The target is a protein-tyrosine-phosphatase from Actinomycetes.

Target sequence: MRVLMVCTGNICRSTMAHQVLDEAVAAGGLSGAVRVDSAGVSDEEHGNPIDPRAARVLRAHGHGVPDHRARQVRADELADWDLVLAMTSSHYAALSRLRDRARPGGRAPEIRMFRDFAPQCAHLPEGPGRDKDLPDPWYGDYGDFVDTLAVIERSTPALVDYVRP

Starting minibinder sequence: PSEEKAERLRREILSNLRQTKAAAQAGDVHKVRKFSYQAYAKAFELGSNEAFHEIHMLRRSFPLKRLGRKEFEDVAEYASEVLAKVAAQ

Here is the predicted structure of the unmutated complex.
């Protein structure tokens, strides 16, 4: 099972989600069966490491800090993934358009909202909706990073169960 | 940080802001993003809320999907303003 976390710049949300799920996969003995990575829909942070506030909140809550370099998702890589997780409805739409441009008959990933796996969204129908958006903490303060990490942490058990062989 | 480390970080912040301005003048969006990120991260490490805020606001002006000549001129001008403000701190 190959899982790709996707946000805008690939320095905050997708990077934190990547790190937390990767740790949970390892703790569950699933590292041989589940591969996790992250990317952005934009190249605006290309080559930059994780945001320093994201790194701080990860450390403060007992997580590792990845040796990360931001990158943009390519249309030609989508066939290499089984599950692509969009942080917002805007990301979901962008990823869906990239997938639709794939050649007919090629493999295509399942695209889901990240918060489809959040307990607070369990009552919502599957698929995009603004009530499932994980807001960009970059434009806020440290507390927004704490809130973002909390959502990621609460969603991770359901994700592990979903991606388990 | 130590007094020596804080002084080094301030010099590096200013150096990266000057390089951000120069990159904008040259129309090099990758260098604008690289050097502005480095200034931003070093201001965070320094613990200067004032410097971090100014550089954070500068970086918010970059998430333009496309930068033309006018946008690069605007970024260079803003980088110059931020450089002056941070240098005065």
């Amino acid at each position: 099972m190959r899982v790709l976390m996707v946000c805008t710049g690939n320095i905050c949300r997708s990077t934190m989600a990547h790190q937390v799920l990767d740790e949970a996969v390892a703790a569950g003995g699933l590292s041989g069966a589940v591969r996790v990575d992250s990317a952005g829909v934009s190249d605006e942070e290309h080559g930059n490491p994780i945001d320093p506030r994201a790194a701080r909140v990860l450390r403060a809550h007992g997580h590792g800090v990845p040796d990360h370099r931001a990158r943009q998702v390519r249309a030609d890589e989508l066939a290499d993934w089984d599950l692509v997780l969009a942080m917002t409805s805007s990301h979901y739409a962008a990823l869906s358009r990239l997938r639709d441009r794939a050649r007919p008959g090629g493999r295509a990933p399942e695209i889901r909202m990240f918060r489809d796996f959040a307990p607070q969204c369990a009552h919502l129908p599957e698929g995009p909706g603004r009530d499932k958006d994980l807001p960009d903490p970059w434009y806020g303060d440290y507390g927004d990073f704490v809130d973002t990490l909390a959502v990621i942490e609460r969603s991770t058990p359901a994700l592990v169960d979903y991606v388990r062989p | 940080p130590s007094e020596e480390k804080a002084e080094r970080l301030r010099r590096e912040i200013l150096s990266n802001l000057r390089q951000t301005k120069a990159a904008a003048q040259a129309g090099d969006v990758h260098k604008v993003r690289k050097f502005s990120y480095q200034a931003y991260a070093k201001a965070f490490e320094l613990g200067s809320n004032e410097a971090f805020h100014e550089i954070h606001m500068l970086r918010r002006s970059f998430p333009l999907k496309r930068l033309g000549r006018k946008e690069f001129e605007d970024v260079a001008e803003y980088a110059s303003e931020v450089l002056a403000k941070v240098a005065a701190q």

All structures and binding effects described here, however plausible, are computed rather than measured.

The first design carries p.Arg33Phe in helix 2 of the binder, where Arg33 forms a salt bridge with target Asp43 and rests against target Glu44. Set against the starting sequence, the variant is predicted to be a much stronger binder. Phe33 gives up the salt bridge but stays against Glu44, and binder Tyr37 gains contact with target Pro52. The ring may seat the helix more favorably than the flexible arginine does. This design becomes the incumbent, the best so far and the basis for further substitutions.

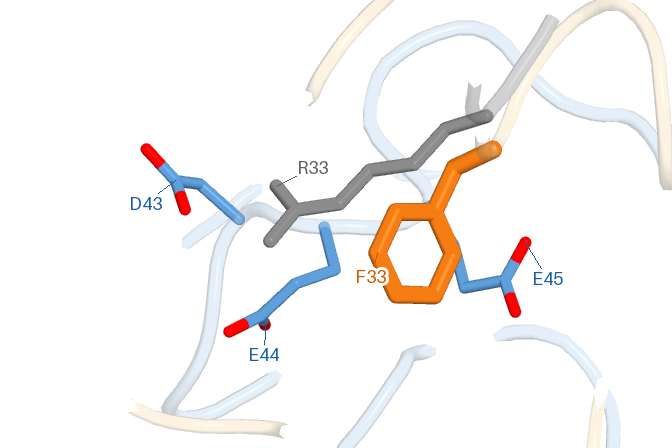
The p.Arg33Phe site with target Asp43, Glu44 and Glu45, showing the old side chain in gray, the new one in orange and target residues in blue. The close-ups each come from a single predicted structure, whose polar contacts are dashed; the text follows the consensus of the predictions, so the two can differ.

The substitution p.Tyr37Asn replaces a helix 2 residue that lies against target Asn48, Pro49 and Pro52 and hydrogen-bonds to the backbone of Pro49 and Ile50. Carrying it, the binder is expected to bind far worse than the incumbent. No reliable bound arrangement emerges, possibly because asparagine is too short and polar to cover this surface.

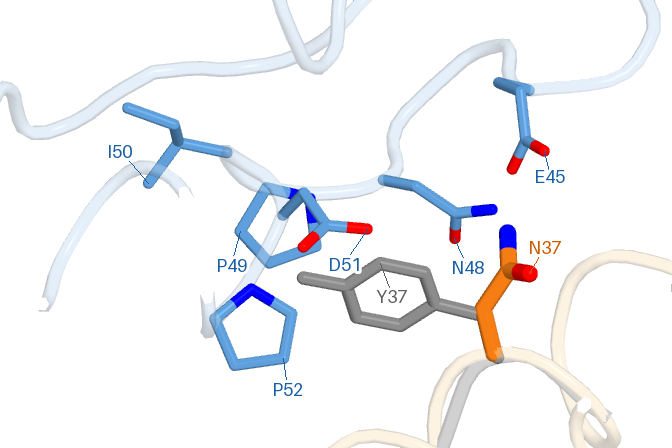
The p.Tyr37Asn variant laid onto the earlier pose, with target Glu45 and Asn48 through Pro52.

The next design combines p.Tyr37Glu, at the same site, with p.Arg60Val in helix 3, where Arg60 contacts target Trp138 and Tyr139 and hydrogen-bonds to the latter's backbone. Introducing the pair sharply decreases predicted affinity. The binder cannot be placed with confidence, and the effects cannot be separated. Glutamate may be repelled by nearby target carboxylates, while valine may fall short of the aromatic rings.

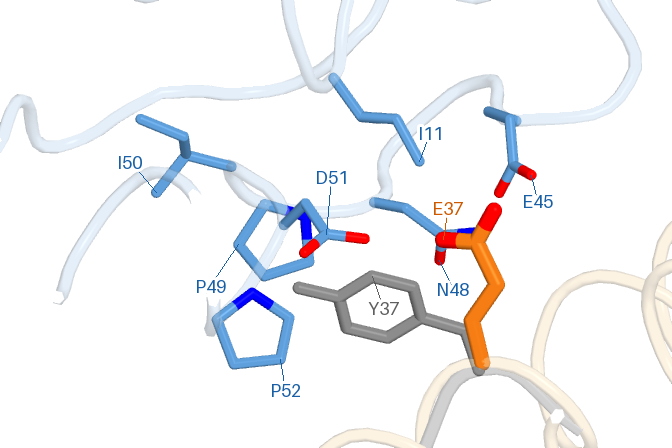
The p.Tyr37Glu substitution laid onto the earlier pose, with target Ile11, Glu45 and Asn48 through Pro52.

In helix 2, p.Tyr40Phe alters a residue that hydrogen-bonds to target Asp51, Arg53 and Trp138 and sits against Asp51, Pro52 and Trp138. Compared with the incumbent, the variant is modelled as a far weaker binder. Phe40 still touches Pro52 and Trp138 but makes none of the hydrogen bonds, suggesting that a ring in this polar site needs its hydroxyl.

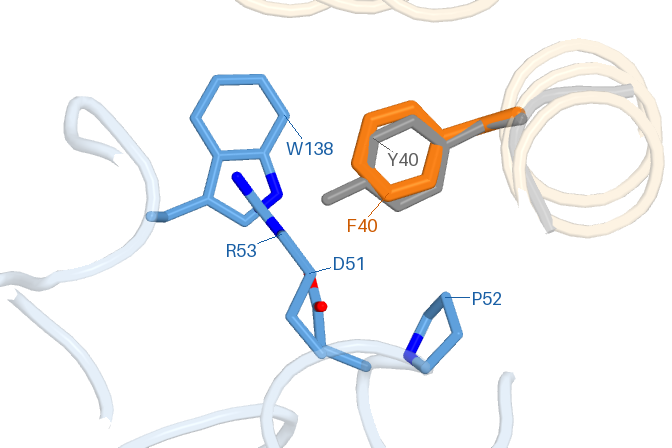
The p.Tyr40Phe site with target Asp51, Pro52, Arg53 and Trp138.

With p.Phe33Asn, a small amide replaces the ring resting on target Glu44. The resulting binder is predicted to bind much worse than the incumbent. Its position on the target is uncertain, so lost packing against Glu44 is only a tentative explanation.

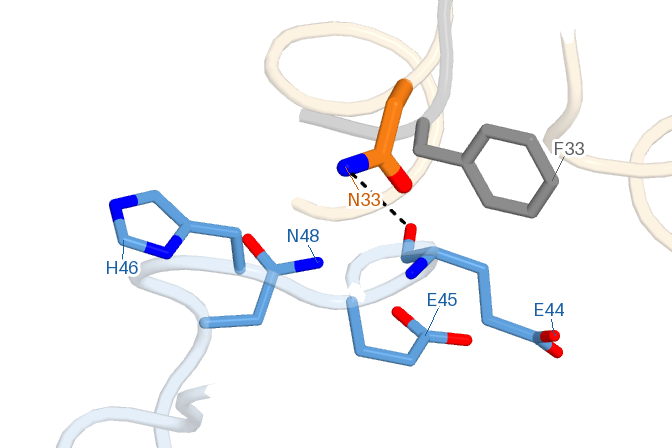
The p.Phe33Asn site with target Glu44, Glu45, His46 and Asn48.

The substitution p.Tyr37Ser keeps a hydroxyl but removes the ring lying along target Asn48, Pro49 and Pro52. Introducing it greatly lowers computed affinity. No dependable complex results. As with asparagine, a short polar side chain seems unable to stand in for the aromatic surface.

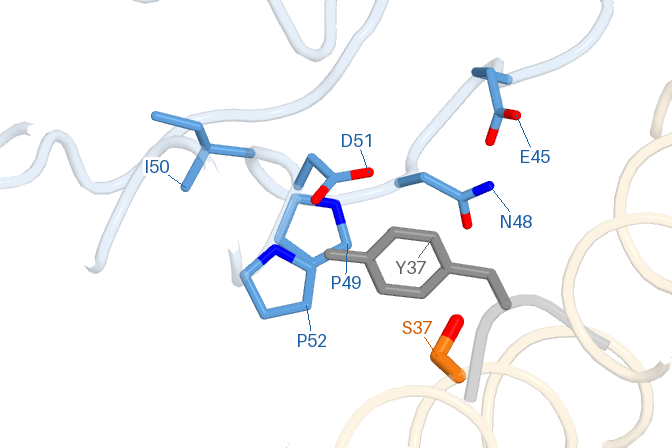
The p.Tyr37Ser site with target Glu45 and Asn48 through Pro52.

Earlier in helix 2, p.His30Arg replaces a histidine that hydrogen-bonds to the backbone of target His46. Set against the incumbent, the variant is a roughly equivalent binder in the prediction. Arg30 forms a salt bridge with target Asp43 and leans on His46. Binder Tyr37 meanwhile trades contact with target Pro52 for contact with Ile11 and a hydrogen bond to the Asp51 backbone. These exchanges may cancel out, and His30 is retained.

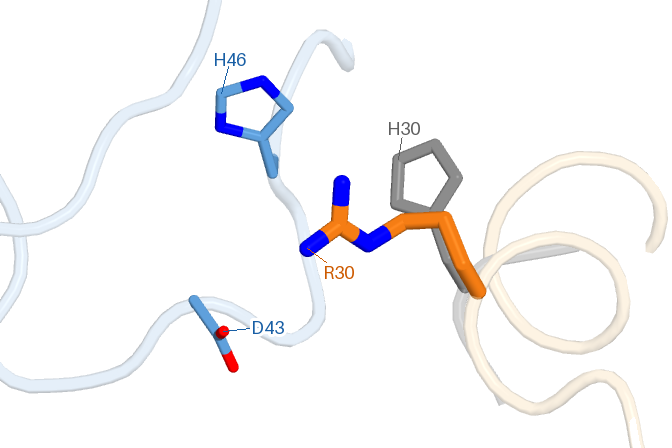
The p.His30Arg site with target Asp43 and His46.

In helix 3, p.Arg59Glu reverses the charge of a residue that forms a salt bridge with target Glu45 and lies against Trp138. Carrying this substitution, the binder is expected to bind far worse than the incumbent. No trustworthy placement is obtained, but repulsion between the new carboxylate and Glu45 is a likely cause.

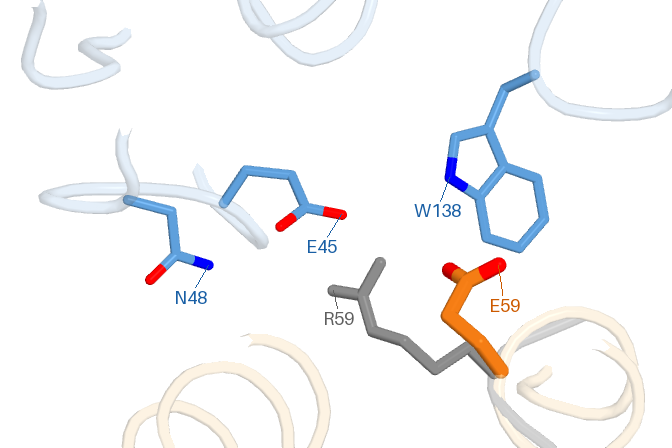
The p.Arg59Glu variant laid onto the earlier pose, with target Glu45, Asn48 and Trp138.

The substitution p.Glu12Gln neutralizes a helix 1 residue that has no persistent contact with the target. Introducing it decreases predicted affinity. Gln12 makes no lasting contact either, so the interface does not explain the result.

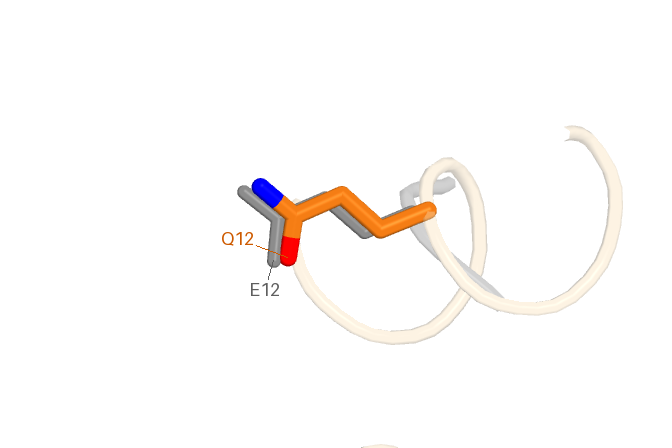
The p.Glu12Gln site, with no target residue close enough to be drawn.

Another design pairs p.Phe33Ser with p.Tyr37Phe. In the incumbent, Phe33 rests on target Glu44, while Tyr37 covers target Asn48, Pro49 and Pro52 and bonds to the Pro49 and Ile50 backbone. The double variant is predicted to be a stronger binder and becomes the incumbent. Ser33 hydrogen-bonds to the Glu44 backbone and to Asn48, and Phe37 lies against target Asn48, Pro49 and Asp51. Binder Leu64 gains contact with Glu44, while binder Tyr40 loses its packing against target Trp138. The substitutions may together let helix 2 settle differently, but this comparison credits neither alone.

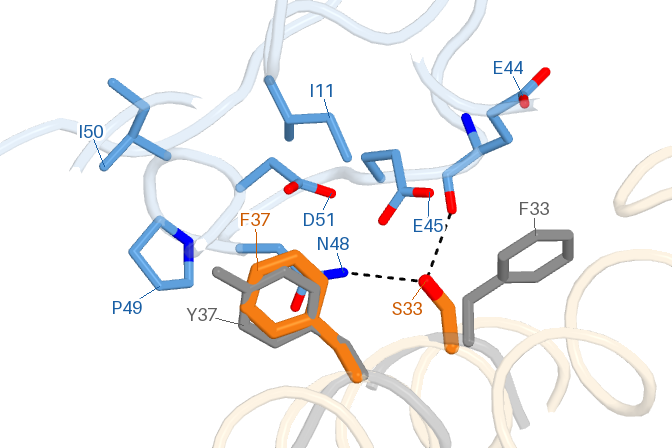
The p.Phe33Ser and p.Tyr37Phe sites with target Ile11, Glu44, Glu45 and Asn48 through Asp51.

With Ser33 in place, p.Phe37Tyr returns the hydroxyl to the ring touching target Asn48, Pro49 and Asp51. Carrying it, the binder is computed to bind much worse than the incumbent. This is despite Tyr37 contacting target Glu45, Asn48 and Pro49 and hydrogen-bonding to the backbone from Pro49 to Asp51. Those bonds perhaps fail to repay the cost of stripping water from the hydroxyl. Phenylalanine is thus the preferred ring alongside Ser33, and it stays.

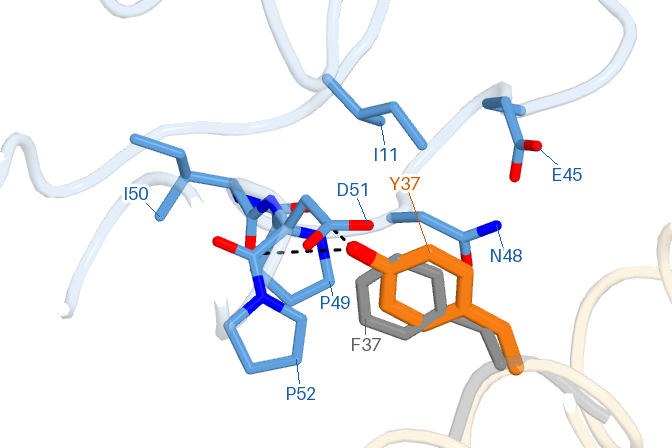
The p.Phe37Tyr site with target Ile11, Glu45 and Asn48 through Pro52.

In a binder loop, p.Leu64Met exchanges the hydrophobic side chain that sits against target Glu44. Introducing it leaves predicted affinity essentially unchanged. Met64 touches the same residue, probably offering a similar nonpolar surface, and Leu64 is kept.

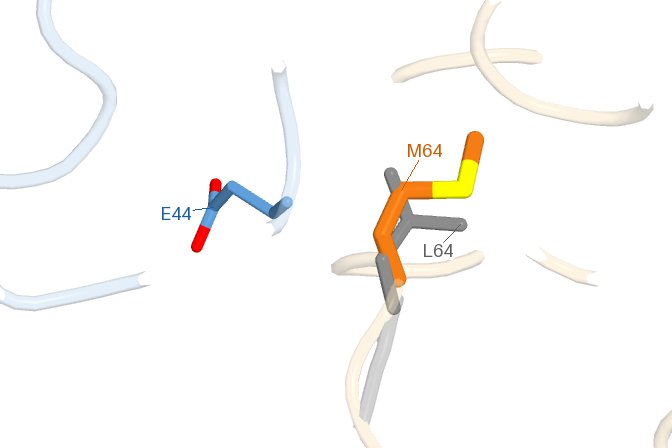
The p.Leu64Met site with target Glu44.

The adjacent substitution p.Pro63Arg replaces a loop proline that makes no stable target contact. Set against the incumbent, the variant is modelled as a stronger binder. Arg63 forms salt bridges with target Glu44, Glu45 and Asp136, lies against Trp138 and Tyr139, and hydrogen-bonds to Tyr139. The backbone of binder Leu64 also gains a hydrogen bond to Glu44. A long cationic side chain appears well matched to this acidic and aromatic patch, and removing proline may also let the loop adjust. This design becomes the incumbent.

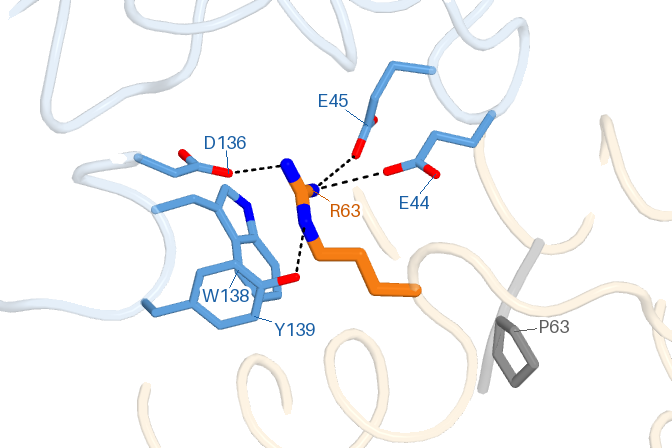
The p.Pro63Arg site with target Glu44, Glu45, Asp136, Trp138 and Tyr139.

In helix 2, p.Phe37Pro replaces the aromatic ring covering target Asn48, Pro49 and Asp51. With proline there, the binder is expected to bind worse than the incumbent. Pro37 only grazes target Glu45 and Asn48. Binder Ser33 exchanges its earlier hydrogen bonds for one from its backbone to Asn48, and binder Tyr40 loses its bond to Asp51. Reduced packing and distortion of the helix could both contribute.

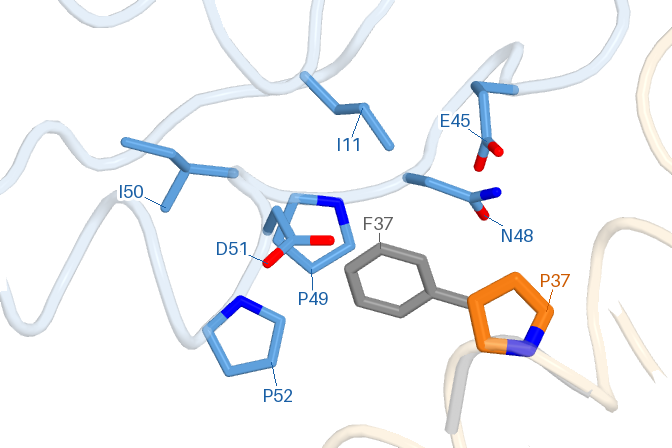
The p.Phe37Pro site with target Ile11, Glu45 and Asn48 through Pro52.

The substitution p.Tyr40Thr shortens a side chain that now hydrogen-bonds to target Asp51 and Trp138 and rests on Asp51 and Pro52. Introducing it leaves computed affinity about the same. Thr40 has no sustained target contact, so the contacts do not account for this tolerance. Vacating the site may cost less than burying a ring without a hydroxyl, or the substitutions adopted since p.Tyr40Phe may reduce reliance on this position. Tyr40 is retained.

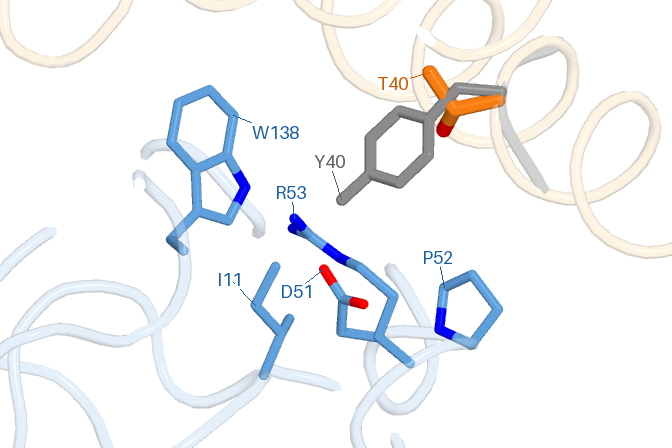
The p.Tyr40Thr site with target Ile11, Asp51, Pro52, Arg53 and Trp138.

The substitution p.Lys34Arg conserves the charge of a helix 2 residue that only brushes target Asn48. Relative to the incumbent, the variant is predicted to be a comparable binder. Arg34 makes the same marginal contact, which probably explains the lack of effect, and Lys34 stays.

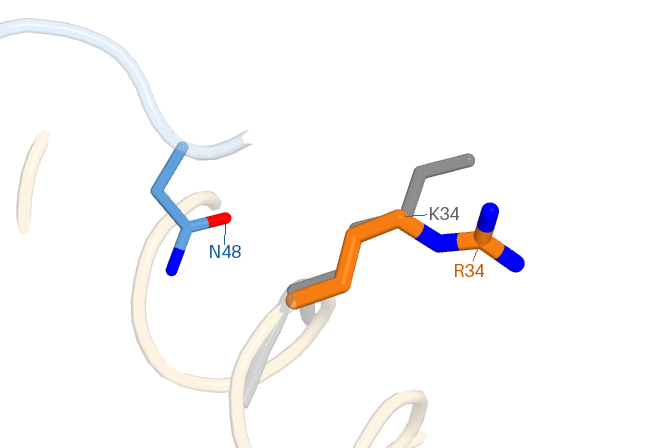
The p.Lys34Arg site with target Asn48.

The best design overall carries p.Arg33Ser, p.Tyr37Phe and p.Pro63Arg relative to the start. It is predicted to bind far better than the starting design, and its interface is modelled with confidence.

Final sequence: PSEEKAERLRREILSNLRQTKAAAQAGDVHKVSKFSFQAYAKAFELGSNEAFHEIHMLRRSFRLKRLGRKEFEDVAEYASEVLAKVAAQ

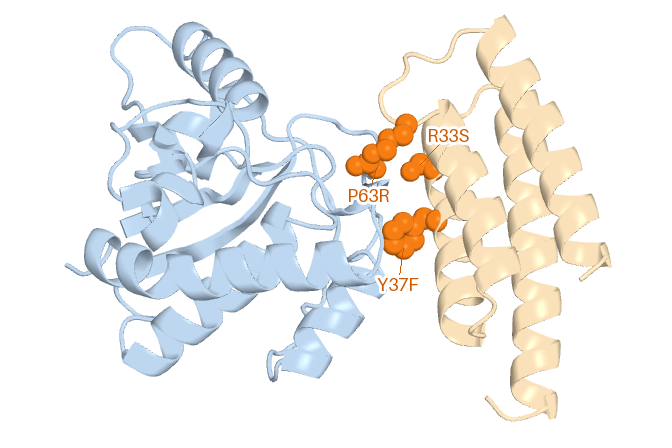
The whole final complex, with the target in pale blue, the binder in pale orange and the side chains that differ from the start as orange spheres.

The predictions favor a binder that brings positive charge to the target's acidic loop residues and aromatic rings to the stretch from target Asn48 to Arg56. Binder Arg59 pairs with target Glu45, and binder Arg63 with target Glu44, Glu45 and Asp136, while both lie against target Trp138. Position 37 is best served by an aromatic ring over target Asn48 and Pro49, chosen together with position 33. Phe33 suits Tyr37, but Ser33 with Phe37 is the best combination tried.

Binder Tyr40 supplies hydrogen bonds to target Asp51 and Trp138, although threonine is tolerated in the final background. Binder Phe44 and Phe52 meet the target helix around Arg53, and binder His56 and Arg60 meet target Trp138, but none of these is varied alone. The substitutions tried at binder positions 30, 34 and 64 make little predicted difference. The predictions disfavor an acid at position 59, small polar residues, glutamate or proline at 37, and Tyr37 combined with Ser33. In the backgrounds tested, they also disfavor Arg33, Asn33, Phe40 and Gln12.